# Reading a nanobody's interface with a DUF3256 protein

The target is a DUF3256 family protein from Bacteroidales, possibly just one domain of it, and the binder is a 126-residue nanobody.

Target sequence: MKRFFLFLFVCGALLPVQAQKMRDVFAHMPDSVLNLLTEYNRLDCIDFIENGQEAKVRNRLDGFSVLQKLTDNYLKLQLTASTEVEMKLLSGADSLEYIALSKTFSAPAKSSLVSLYTLDWKKLPLERYLKAPAFDAFWKQSASMTPAEADTLAALKQKMDLRLTTASFSDSDESLTFRLQPVQLEKEDSVKVSRQIQPLVYEWNRKQFVLPADKE

Starting nanobody: QVQLVESGGGLVQAGGSLRLSCAVSGRTYRIKVYGWFRQAPGKEREFVATITAVVNTTLYADSVKGRFTISRDTAKNMVFLQMNSLKIEDTALYYCAVKLLSNTGDPRDESNYAYWGQGTQVTVSS

Residues are numbered sequentially, without an antibody numbering scheme. All structures and binding outcomes here come from computation, and none has been measured.

The nanobody's CDR1 loop lies against a helical patch of the target. Arg27 and Arg30 form salt bridges with the target's Asp47, Thr28 hydrogen-bonds to Arg23, and the backbone of Ile31 bonds to His28. In CDR2, Val54 sits by the target's Gln20 and His28, and Val55 rests on Leu119 and Asp120. Leu101 of CDR3 covers the target's Ala27 and His28.

Each round modifies the current lead, the best design so far, and is compared with it.

## The helical patch and its neighbors

Round 1: what happens when Tyr29→Ser is paired with Val55→Trp?

Prediction: Computed binding goes down, and the variant has no reliable pose. The binder's Tyr29 normally lies against the target's Arg23, Leu43, Ile46 and Asp47, hydrogen-bonding to Asp47. Serine may leave a gap there, or tryptophan may crowd the target's Leu119 and Asp120.

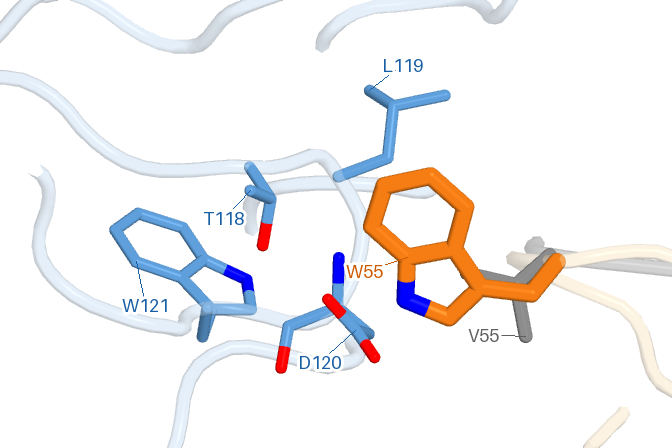
Val55→Trp overlaid on the earlier pose near Leu119 and Asp120, with the old side chain gray, the new one orange and target residues blue. The close-ups each come from a single predicted structure, whose polar contacts are dashed; a bond that most other predictions lack is treated as absent in the text.

Round 2: how does Tyr29→Lys fare?

Prediction: It is expected to hurt, again leaving the pose uncertain. Lysine could in principle pair with the target's Asp47, but it lacks the ring's broad surface and would bring positive charge near Arg23.

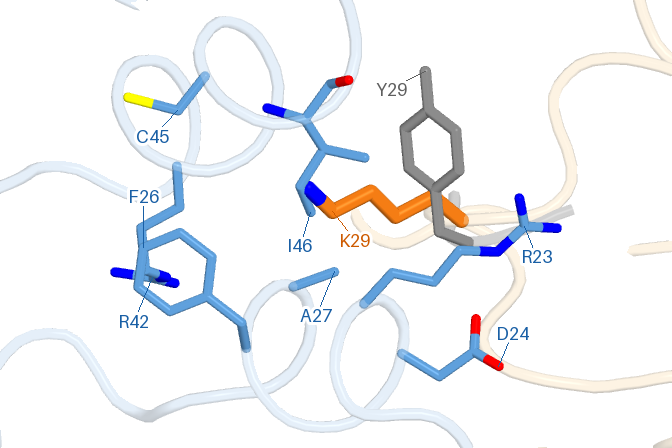
Tyr29→Lys overlaid on the earlier pose, near the target's Arg23, Ala27 and Ile46.

Round 3: what about Val54→Ile with Leu101→Asn?

Prediction: The pair ranks lower, with no dependable placement. Both original side chains lean on the target's His28. Isoleucine adds bulk and asparagine replaces a nonpolar contact with a polar group, but this round cannot separate their effects.

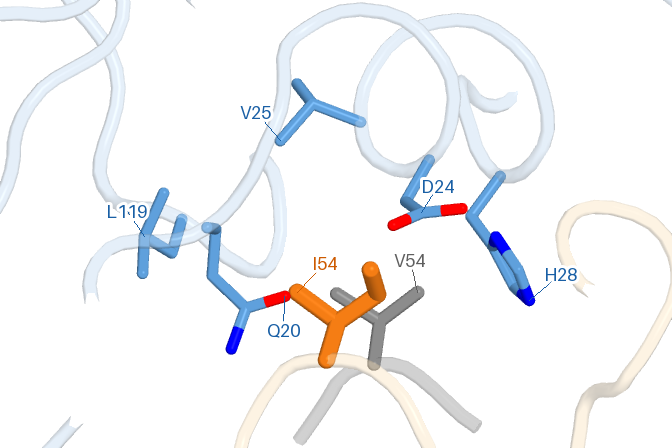
Val54→Ile beside the target's Gln20, Asp24, His28 and Leu119.

Round 4: what does Arg30→Tyr do?

Prediction: It is predicted to weaken binding, and no clear pose emerges. Arginine lies along the target's Leu43 and pairs with Asp47. Tyrosine has neither its charge nor its flexibility, which may suit this acidic spot poorly.

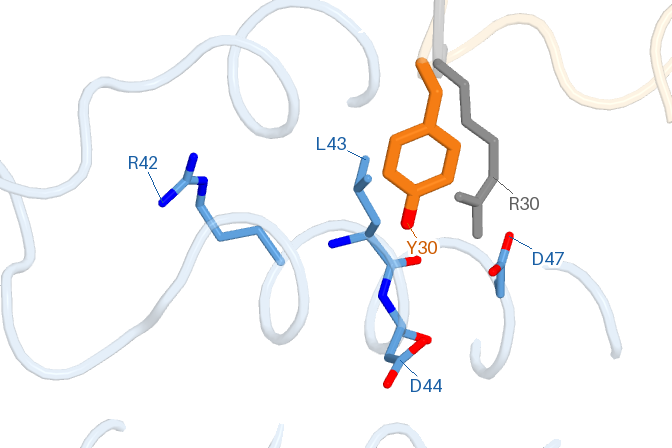
Arg30→Tyr overlaid on the earlier pose, near the target's Leu43, Asp44 and Asp47.

Round 5: what comes of Tyr29→Phe?

Prediction: Computed binding falls, and the pose is unresolved. Phenylalanine keeps the ring but lacks the hydroxyl that can bond to the target's Asp47. Together with the lysine result, this suggests the site needs both ring and hydroxyl.

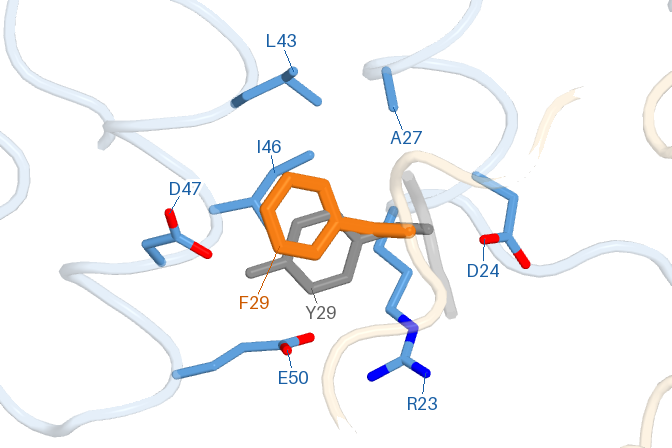
Tyr29→Phe overlaid on the earlier pose, among the target's Arg23, Leu43, Ile46 and Asp47.

Round 6: how does Leu101→Glu compare?

Prediction: It ranks lower and cannot be placed with confidence. Leucine offers the target's Ala27 and His28 a nonpolar surface. Glutamate would probably be costly to bury there, especially with the target's Glu39 nearby.

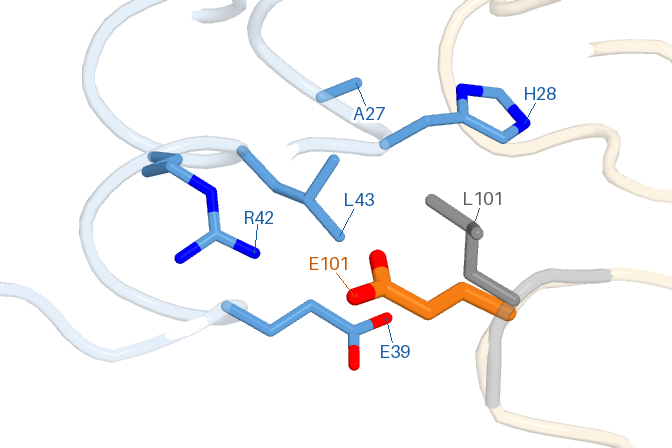
Leu101→Glu overlaid on the earlier pose, near the target's Ala27, His28 and Glu39.

## CDR2 and the target's Gln18–Gln20 loop

Round 7: what follows from Ala53→Ser with Val54→Ile?

Prediction: Computed binding is about unchanged, so the starting design stays the lead. Alanine only grazes the target's Gln20 and His28, whereas serine hydrogen-bonds to His28. Isoleucine keeps the backbone bond to Gln20 and the His28 contact, and also reaches Asp24 and Leu119. Losses in CDR1 may offset this: Thr28 drops its bond to the target's Arg23, and Tyr29 no longer presses against Asp47.

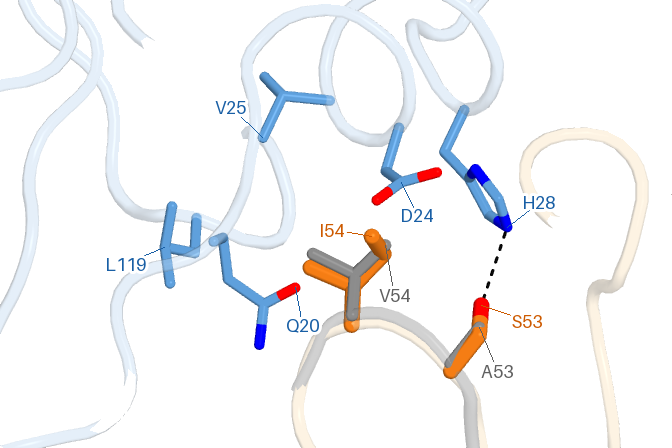
Ala53→Ser and Val54→Ile near the target's Gln20, Asp24, His28 and Leu119.

Round 8: what is the effect of Asn56→Arg?

Prediction: It is predicted to strengthen binding greatly, and it becomes the current lead. Asparagine only brushes the target's Gln20, while the longer arginine reaches Val17 and hydrogen-bonds to the backbone of Gln18. The binder's framework joins in, with Asp73 and the backbone of Thr74 also bonding to Gln18. Val54 settles against Gln20, although Val55 slips off Leu119. A better hold on this target loop plausibly accounts for the gain.

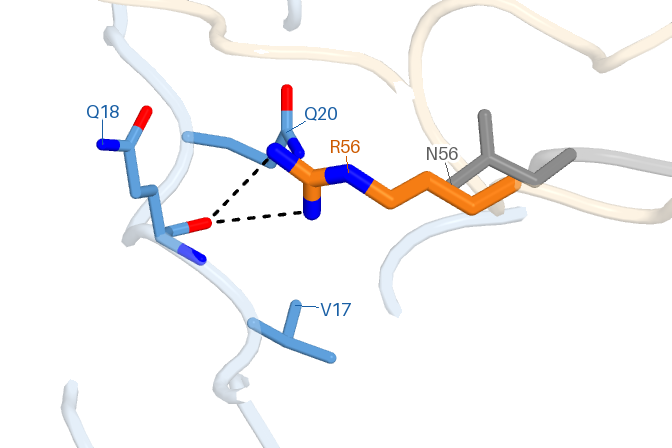
Asn56→Arg beside the target's Val17, Gln18 and Gln20.

## Around the rim

Round 9: what do Val33→Asn and Arg108→Glu do together?

Prediction: Computed binding goes up, and both join Arg56 in the current lead. Neither position makes steady contact with the target before or after, so contacts do not explain the gain. A shift in loop shape or overall charge is possible, and neither substitution can be credited alone.

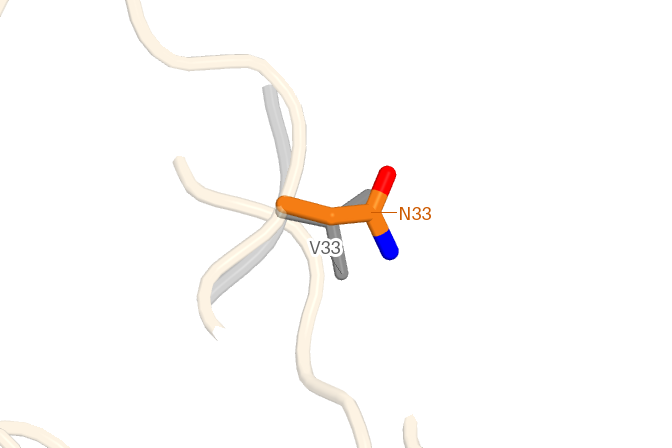
Val33→Asn, with no target residue close enough to be drawn.

Round 10: how does Val55→Leu turn out?

Prediction: It is expected to hurt, and the lead is unchanged. In the current lead, Val55 again touches the target's Leu119 as well as Asp120, and leucine meets the same residues. The contacts give no explanation, though a preference for a compact side chain would also fit the tryptophan variant in round 1.

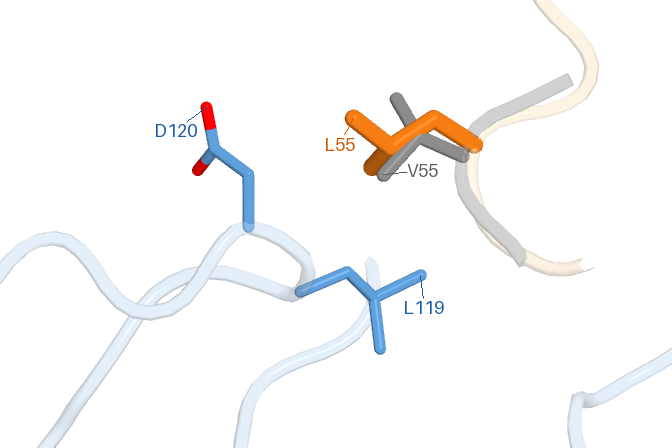
Val55→Leu against the target's Leu119 and Asp120.

Round 11: what happens with Leu101→Phe and Ser102→Leu?

Prediction: Computed binding drops sharply, with no trustworthy pose. Leu101 covers the target's Ala27 and His28, while Ser102 is only just within reach of Glu39. Phenylalanine may be too bulky, or the new leucine may sit badly beside a charged residue. Either could be responsible.

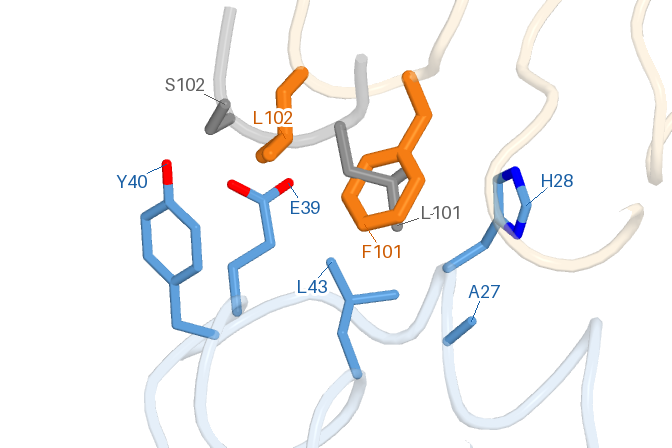
Leu101→Phe and Ser102→Leu near the target's Ala27, His28, Glu39 and Leu43.

Round 12: where does Arg56→Asn leave the design?

Prediction: It ranks higher and becomes the current lead, keeping Asn33 and Glu108. Arginine's bond to the target's Gln18 backbone disappears, asparagine merely skims Gln20, and Val54 no longer packs against Gln20. These losses do not explain an improvement. Since this reverses round 8, the value of arginine appears to depend on the substitutions made in between.

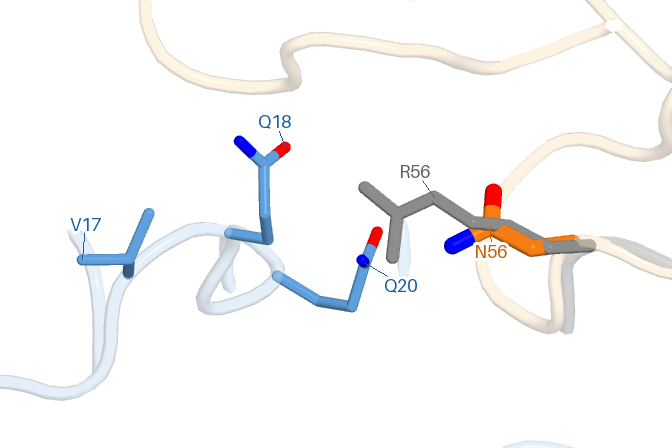
Arg56→Asn beside the target's Val17, Gln18 and Gln20.

## Facing Arg23, His28 and Asp47

Round 13: what about Thr28→Tyr with Val54→Asn?

Prediction: The pair ranks far lower and has no settled pose. In the lead, Thr28 bonds to the target's Arg23, while Val54 nestles among Asp24, His28 and Leu119, its backbone bonded to Gln20. Tyrosine is much larger than threonine, and asparagine is polar where valine is not, so either might disrupt the fit.

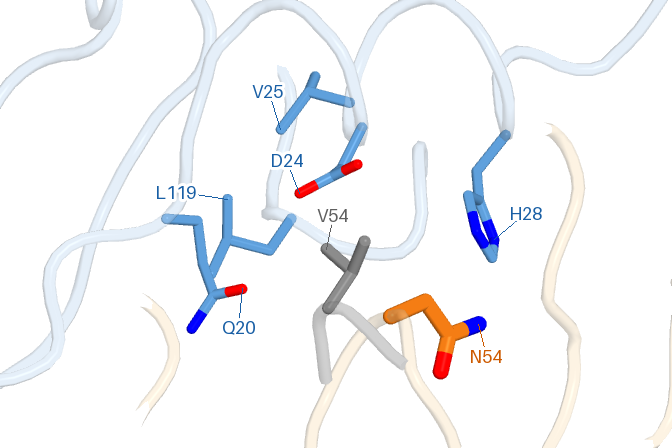
Val54→Asn overlaid on the earlier pose, near the target's Gln20, Asp24, His28 and Leu119.

Round 14: how does Ala53→His fare?

Prediction: It is predicted to weaken binding substantially. Alanine hardly meets the target's His28, whereas histidine presses against His28 and Asp24 and hydrogen-bonds to Asp24. However, the neighboring Val54 loses its contact with the target's Leu119. The ring may wedge CDR2 out of place, which would fit the tolerance of the smaller serine in round 7.

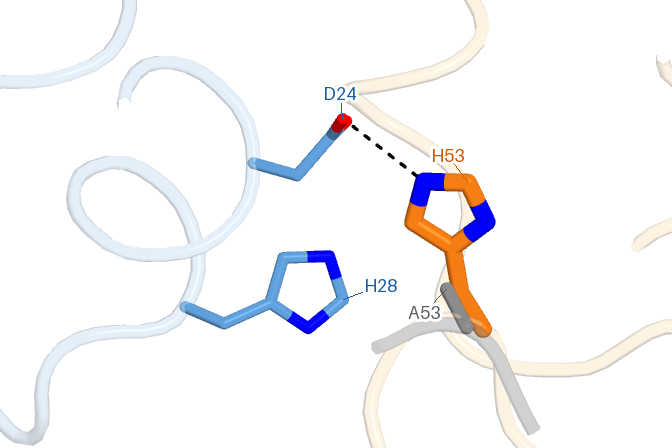
Ala53→His beside the target's Asp24 and His28.

Round 15: what does Arg27→Ser do?

Prediction: Computed binding goes down. Arginine forms a salt bridge with the target's Asp47, which the short, neutral serine scarcely reaches. Losing that charge pairing is the likely cost.

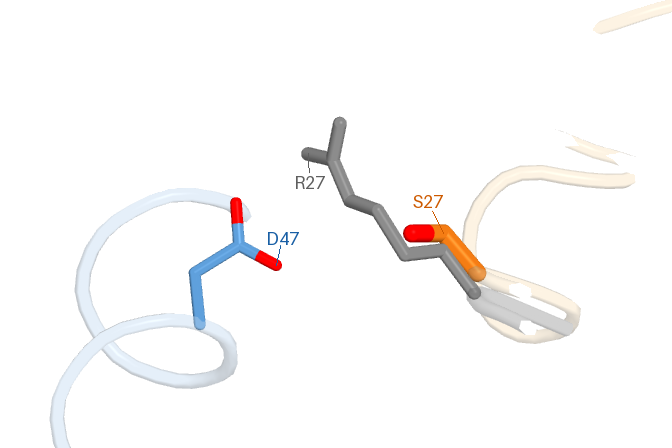
Arg27→Ser near the target's Asp47.

Round 16: what is the outcome of Thr28→Asp?

Prediction: It is expected to hurt badly, and the pose becomes uncertain. Threonine hydrogen-bonds to the target's Arg23, so an acidic replacement might seem a natural partner. Yet round 7 loses that bond without ranking lower, which hints that threonine's compact, branched shape or lack of charge matters too.

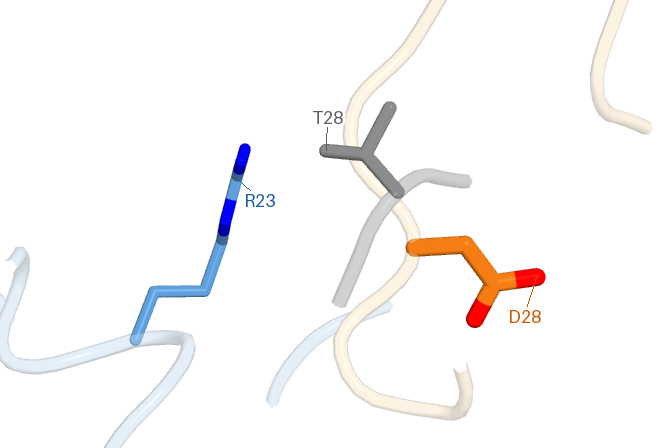
Thr28→Asp overlaid on the earlier pose, beside the target's Arg23.

## What this target wants

The best design overall comes from round 12. It differs from the start only by Val33→Asn and Arg108→Glu, yet its predicted binding is far stronger and its modelled interface is confident.

Final nanobody: QVQLVESGGGLVQAGGSLRLSCAVSGRTYRIKNYGWFRQAPGKEREFVATITAVVNTTLYADSVKGRFTISRDTAKNMVFLQMNSLKIEDTALYYCAVKLLSNTGDPEDESNYAYWGQGTQVTVSS

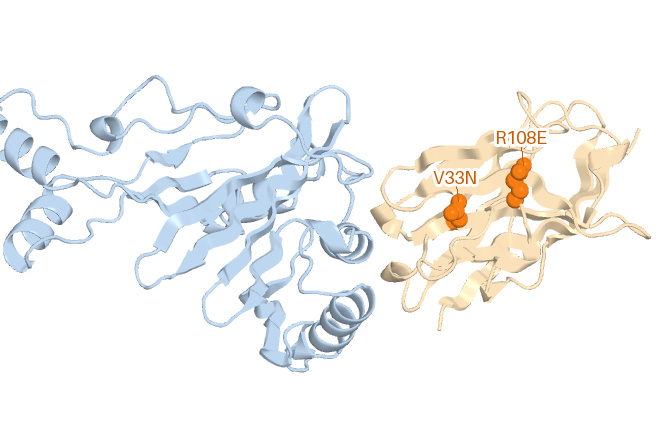
The final complex, with the target pale blue, the binder pale orange and the side chains that differ from the start as orange spheres.

The predictions favor keeping the binder's CDR1 contacts. That means arginine at 27 to pair with the target's Asp47, threonine at 28 beside Arg23, and tyrosine at 29 to pack on Arg23 and Ile46 while bonding to Asp47. Arginine is also preferred to tyrosine at 30, although in the final design it rests on Leu43 without its original salt bridge.

Around the target's His28 and Leu119, the predictions favor modest, mostly nonpolar side chains: a small residue at binder position 53, valine at 54 and 55, and leucine at 101. Backbone bonds from Ile31, Val54 and Thr74 to the target's His28, Gln20 and Gln18, respectively, complete the interface. Asn33 and Glu108 are favored as a pair, and with them asparagine ranks above arginine at 56.

The predictions argue against removing Tyr29's hydroxyl or Arg27's charge, adding bulk at 53 or 55, and placing an acidic residue at 28 or 101.